# Interface mutations in a minibinder against a Ciona intestinalis IF rod domain-containing protein

The target was an IF rod domain-containing protein from Ciona intestinalis.

Target sequence: MDHHSLSGRAVGSRKWEMQQLMQEFQGLYTEKLHRLDESAAAETEEIIKMKLRIMRSYVADLSEQNEVLAQTIEDIENEANHRVRELERRMSSYLDDRNQVVFKIESLEGEIDLLKQE

Starting binder sequence: MDIEEIIRFFRRYGDDNSEDVAILLLLLSYIRAAERFGGPSPPARERVREIFRRFARRSPRPPDWREIWEMLLRKVDRTFRR

Computed backbone of the complex, before any changes:
């Protein structure tokens, strides 16, 4: 039986892309906020309103990303459950086949024993 | 084509590739945010492009999937021209 290990090669690849995208996403917003701070001599009411608008947009985007990741976890769990059920069906089939072979061997051994009594 | 239509399409064809769909959805989220701000800096643009190139190389798909990924690559390139 090939051990399907979480060897990490494929998982590391996908994990890397997700982590990098999340970092780039955060950088986009933090860079915009930083440019506002550099362009303003003081925090006026208008600058504060602009920052709040940017932060609200960030929170909205993060909420959407959280929903995507939560759905991904659910999809992965469903896939894993399906694979476990499939393996259980295959195991049951192998056990049935093995028991049939054992039964046939025992039957043949009994026939041999009967033939020896003659 | 809006992002939600793309999401629904990938989810219908996303058996065994839920993580790939998640990465594409995160990339689309980044593209939408970047468009609101007039685009990313040139260094950030190159980092995101490399992320997507690596993703595309490691996940070969039937022709329909490859066509969709090429469309997303063109959308990323167009977003970053600003």

All structures and binding outcomes described here were predicted, with no experimental measurements behind them.

## Helix 2 and its surroundings

The first variant, S18P, altered a serine in binder helix 2 that grazed target T72, D75 and I76. It drew level with the starting design in the prediction, so the latter remained the template, the design on which further mutations were made. Proline rested against target D75 and I76, while binder R11 gained a salt bridge and binder E19 lost one, changes that may have cancelled out.

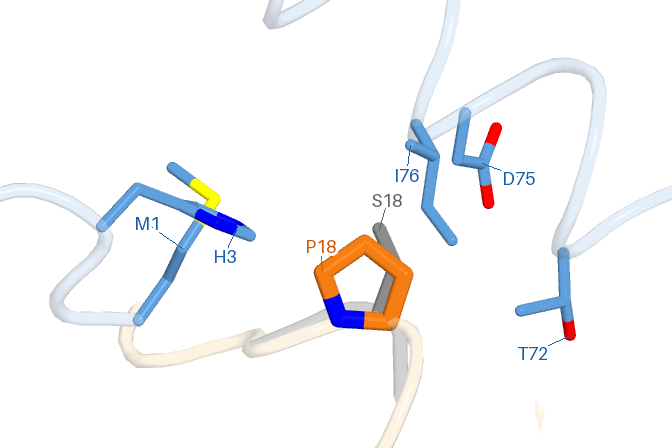
S18P near target T72, D75 and I76, with the old side chain in gray, the new one in orange and target residues in blue. Only one of the repeated predictions is pictured each time, with dashes for its possible hydrogen bonds; the text goes by what most predictions agree on, which may be fewer bonds.

A34I/R54Y replaced an alanine touching target L28 and a helix 3 arginine that lay against target W16 and paired with E17. This was a far poorer predicted binder. It could not be placed reliably on the target, so crowding at L28 and loss of the salt bridge remained only possible explanations.

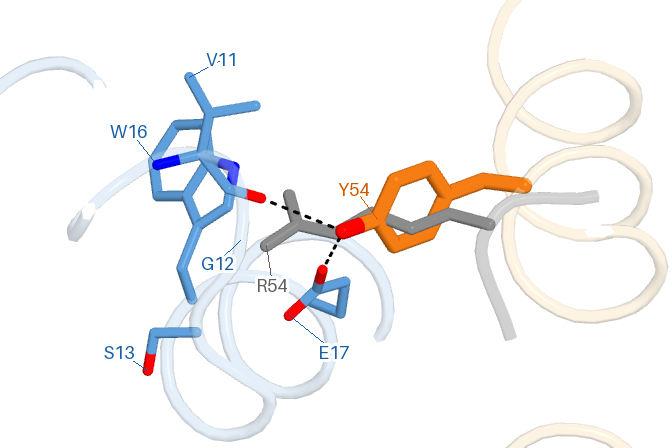
R54Y, shown with target S13, W16 and E17.

S29Q lengthened a helix 2 serine that was hydrogen-bonded to target Q65. The variant came out ahead in the prediction and became the template. Glutamine kept that bond, added hydrogen bonds to target E64 and the backbone of D61, and touched target F25. Its greater reach probably let it engage polar groups that serine could not.

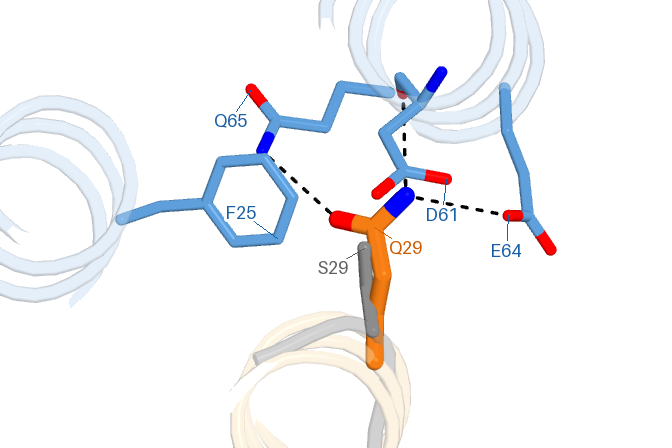
S29Q among target F25, D61, E64 and Q65.

## The region around target R14

In E19I/R57G, the original glutamate contacted target R14, M18 and I76, whereas the arginine had no lasting partner on the target. Predicted binding was essentially unchanged, and the template was kept. Isoleucine still met target R14 and I76, though not M18, suggesting that an acid was dispensable here.

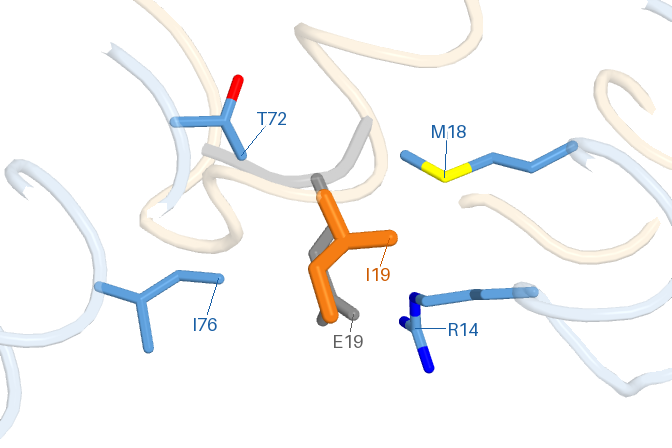
E19I beside target R14, M18, T72 and I76.

R57A/R58E changed the same free arginine and its neighbour, which formed a salt bridge with target E17 while lying against the like-charged R14. The pair tied with the template in the prediction and was set aside. Glutamate reversed the arrangement, pairing with target R14 but approaching E17, so either charge apparently met both attraction and repulsion.

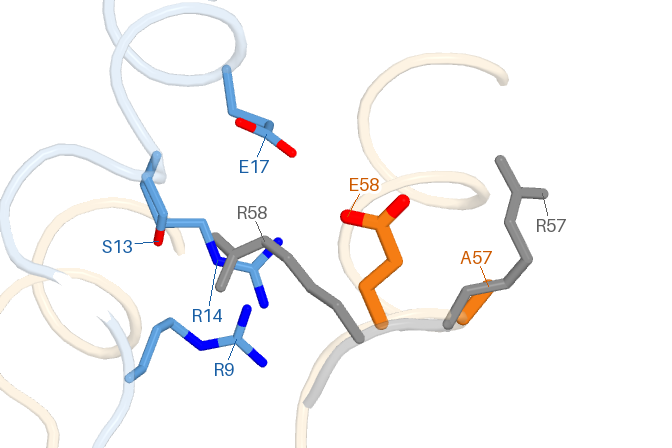
R57A/R58E with target R9, S13, R14 and E17.

N17H altered a binder loop residue in marginal contact with target R14. The prediction hardly moved, and the template stood. Histidine only brushed target E79, seemingly exchanging one minor contact for another.

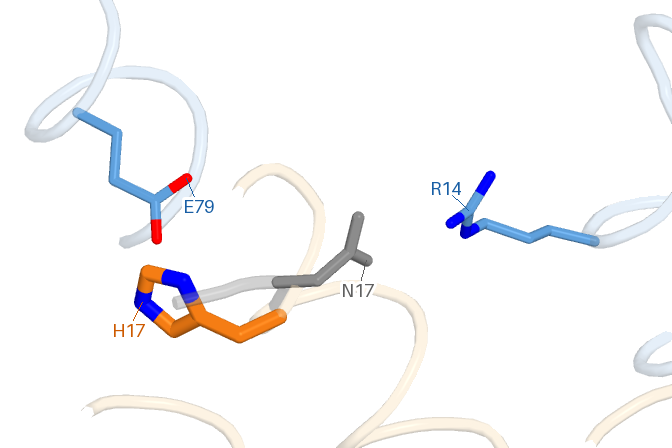
N17H with target R14 and E79.

R57Q changed the unengaged helix 3 arginine alone. The result was neither a better nor a poorer predicted binder and was not retained. Glutamine likewise found no stable target contact, consistent with a position outside the interface.

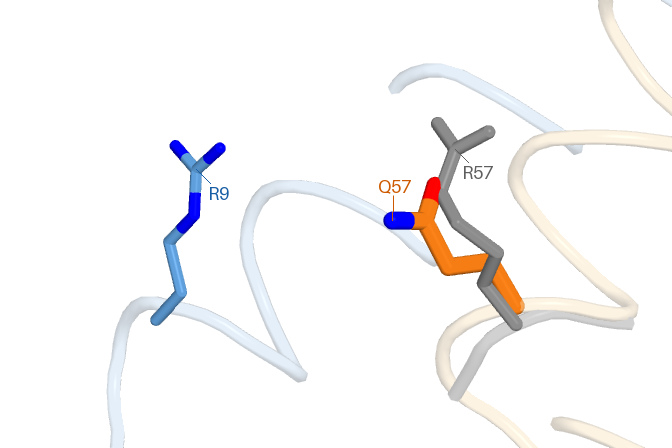
R57Q, shown with target R9.

## The surface from target L21 to K32

V48H replaced a helix 3 valine resting against target E24. It came out behind in the prediction. Histidine touched target L21 as well as E24, but binder Q29 lost its contacts with target F25 and the D61 backbone, and binder A34 left target L28. The larger, more polar ring may have disturbed the seating of helix 2.

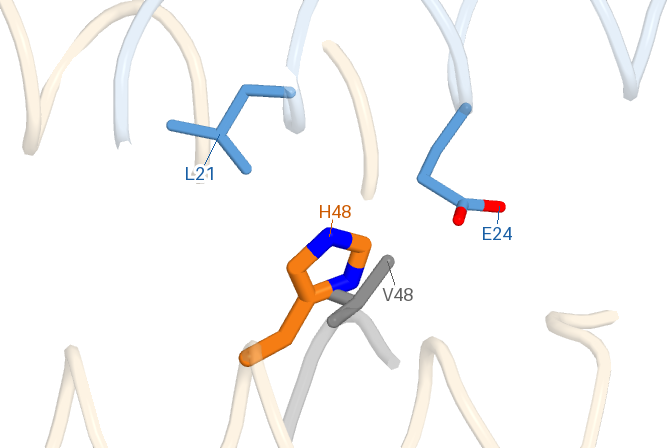
V48H next to target L21 and E24.

I23L/L27G changed two helix 2 residues, an isoleucine contacting target R14, E17 and M18 and a leucine covering target L21. The prediction put this variant far behind. Binder L23 no longer reached target R14, and glycine scarcely met L21. Glycine removes hydrophobic surface and tends to destabilize helices, making it a plausible cause, although its effect was not isolated.

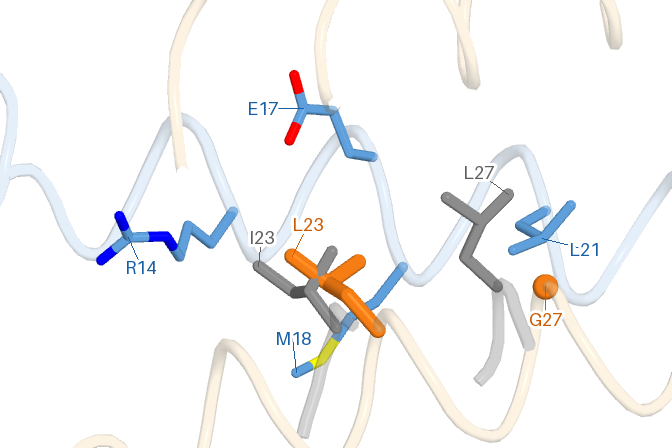
I23L/L27G with target R14, E17, M18 and L21.

F37M exchanged a helix 2 ring lying against target L28, Y29 and K32 for a flexible side chain. Predicted binding stayed about the same, and the template kept phenylalanine. Methionine preserved those contacts, implying that nonpolar bulk mattered more than aromaticity.

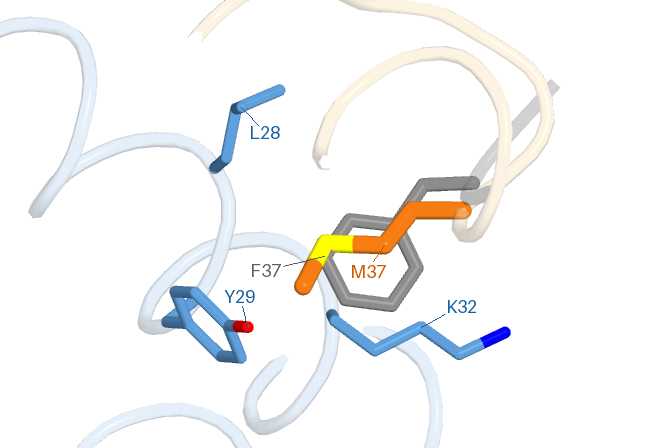
F37M beside target L28, Y29 and K32.

Y30F/R49L removed the hydroxyl from a helix 2 tyrosine touching target E24, F25 and L28, and replaced a helix 3 arginine with no persistent target contact. A better predicted binder resulted, and both mutations entered the template. Phenylalanine stayed against target E24 and L28, the new leucine remained outside the interface, and several other contacts shifted. A less polar ring may have suited this largely hydrophobic patch, but neither mutation could be credited separately.

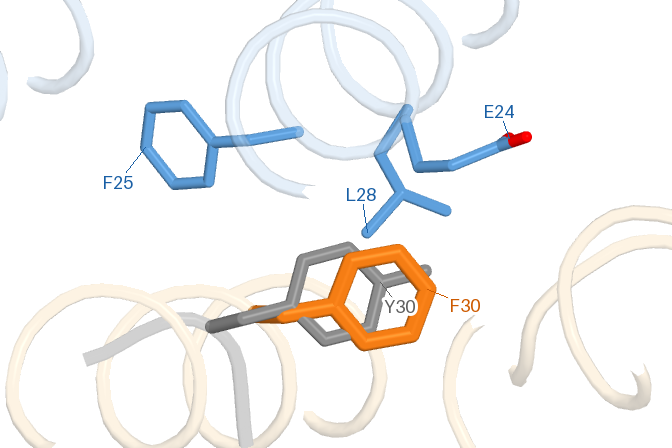
Y30F with target E24, F25 and L28.

## The binder loop and helix 3

In N17I/R54Y, the loop asparagine being replaced was by now hydrogen-bonded to target R14, while the arginine only skimmed target W16 and E17. The variant was a poorer predicted binder than the template. Isoleucine lay against target Q71 and T72, and tyrosine against W16 and E17. Losing the bond to R14, and another between binder S18 and target E79, may have outweighed this packing. R54Y had now appeared twice in disfavored variants, but never alone.

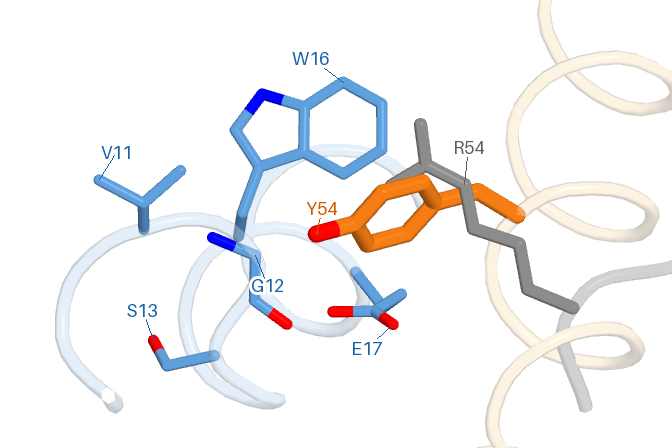
R54Y near target S13, W16 and E17.

R57E reversed the charge of the helix 3 arginine that still lacked a target partner. This variant fell behind in the prediction. Glutamate made no lasting contact either, although binder L25 lost touch with target E64 and Q65. The contacts did not clearly explain the result, and net charge alone seemed insufficient because R57A/R58E had been tolerated on the previous template.

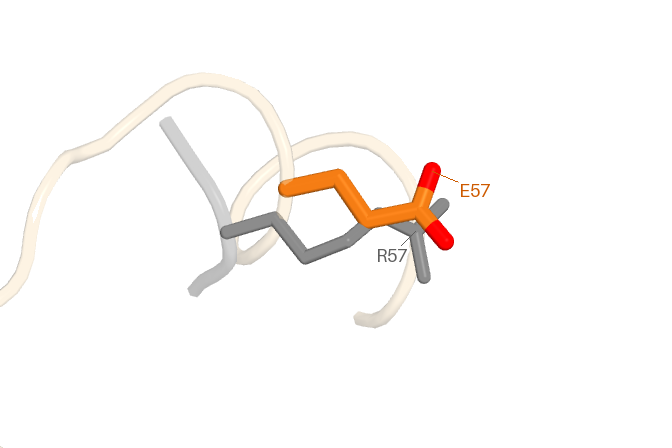
R57E, with no target residue near enough to be drawn.

## Along helix 2 and the preceding loop

L25Q/A33V replaced a leucine contacting target E64, Q65 and V68 and an alanine touching target F25. The prediction placed the pair ahead, and it was carried forward as the template. Glutamine retained only the contact with target V68, whereas valine spanned target F25, L28 and Y29. Binder D16 also gained a salt bridge with target R83. Fuller hydrophobic packing by valine was a plausible reason, though the mutations were not tested apart.

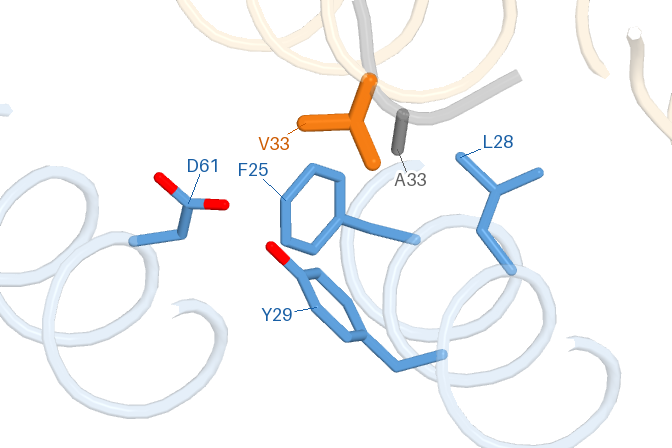
A33V among target F25, L28, Y29 and D61.

D16V replaced that loop aspartate, which paired with target R83 while lying against the like-charged E79. It proved a far poorer predicted binder. Valine had no sustained contact with the target, suggesting that the salt bridge had been worth more than any relief from repulsion.

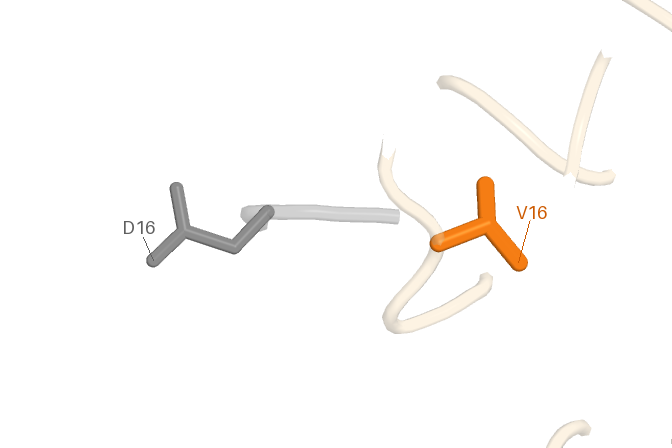
D16V, with the old binder laid onto the new pose and no target residue near enough to be drawn.

D16W put a large aromatic residue in place of the same aspartate beside target E79 and R83. It also came out behind in the prediction, though by less than valine. Tryptophan did not engage the target, and binder S18 lost contact with target D75. Both results suggested that hydrophobic bulk could not substitute for the charge pair.

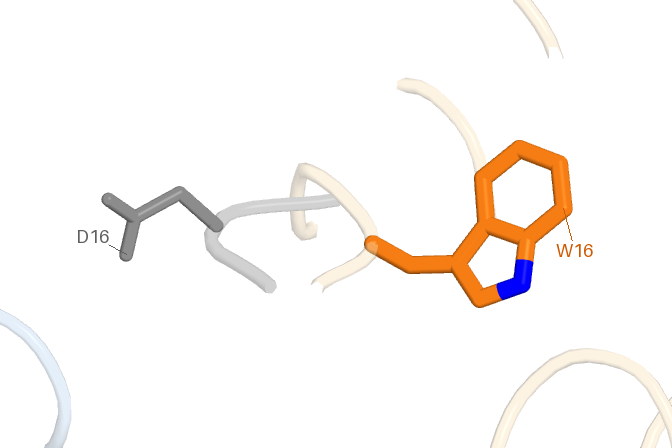
D16W, with the old binder superimposed on the new pose and no target residue within drawing range.

F37Y added a hydroxyl to the ring contacting target L28, Y29 and K32. This made a poorer predicted binder. Tyrosine kept target Y29 and K32 but exchanged L28 for I54, and the distant salt bridge from binder D16 to target R83 disappeared. Since methionine had been tolerated earlier, the polar tip probably fitted this site less well and shifted the binder.

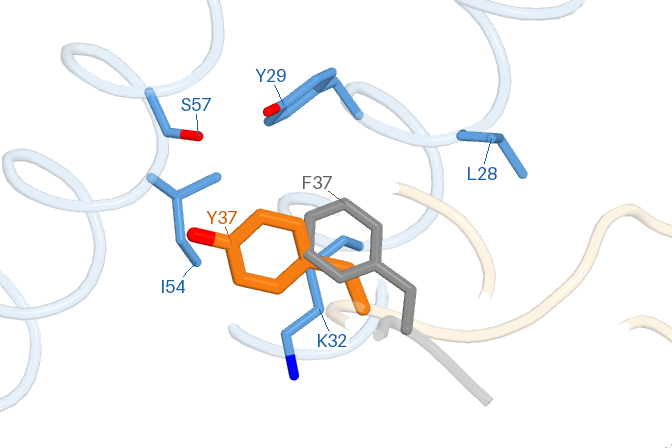
F37Y with target L28, Y29, K32, I54 and S57.

## The interface as a whole

The best design carried L25Q/S29Q/Y30F/A33V/R49L. It was a far better predicted binder than the starting design, and its interface was modelled with confidence.

Final binder sequence: MDIEEIIRFFRRYGDDNSEDVAILQLLLQFIRVAERFGGPSPPARERVLEIFRRFARRSPRPPDWREIWEMLLRKVDRTFRR

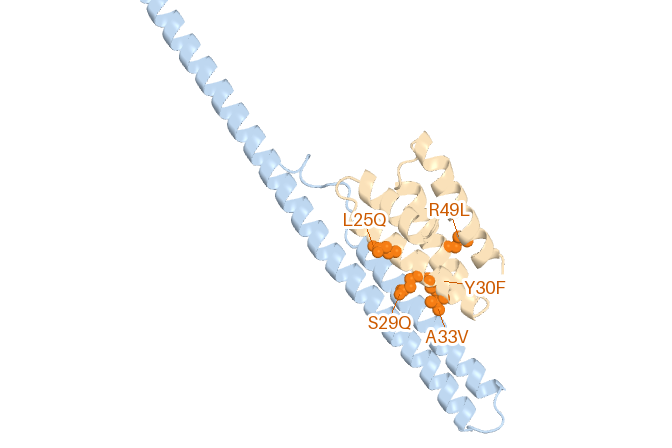
The final complex, with the target in pale blue, the binder in pale orange and side chains that differ from the start as orange spheres.

The predictions favored a nonpolar face on binder helix 2, formed by I23, L26, F30, V33, A34 and F37, against target M18, L21, F25, L28 and Y29. Beside it they favored glutamine at binder position 29, long enough to hydrogen-bond with target D61, E64 and Q65; this was the only gain traced to a single mutation. Complementary charges flanked this core: binder D16 and D20 paired with target R83 and R14, respectively, binder R32 with target D61 and E64, and binder R47 and R54 with target E24 and E17.

Binder positions 18, 19 and 58 tolerated the substitutions tried, and position 37 accepted methionine. The predictions disfavored hydrophobic replacements for binder D16, tyrosine at 37, histidine at 48 and glutamate at 57, as well as the pairs I23L/L27G, A34I/R54Y and N17I/R54Y. Overall, they favored modest refinements in the middle of helix 2 that kept its hydrophobic face intact, together with an aspartate in the preceding loop.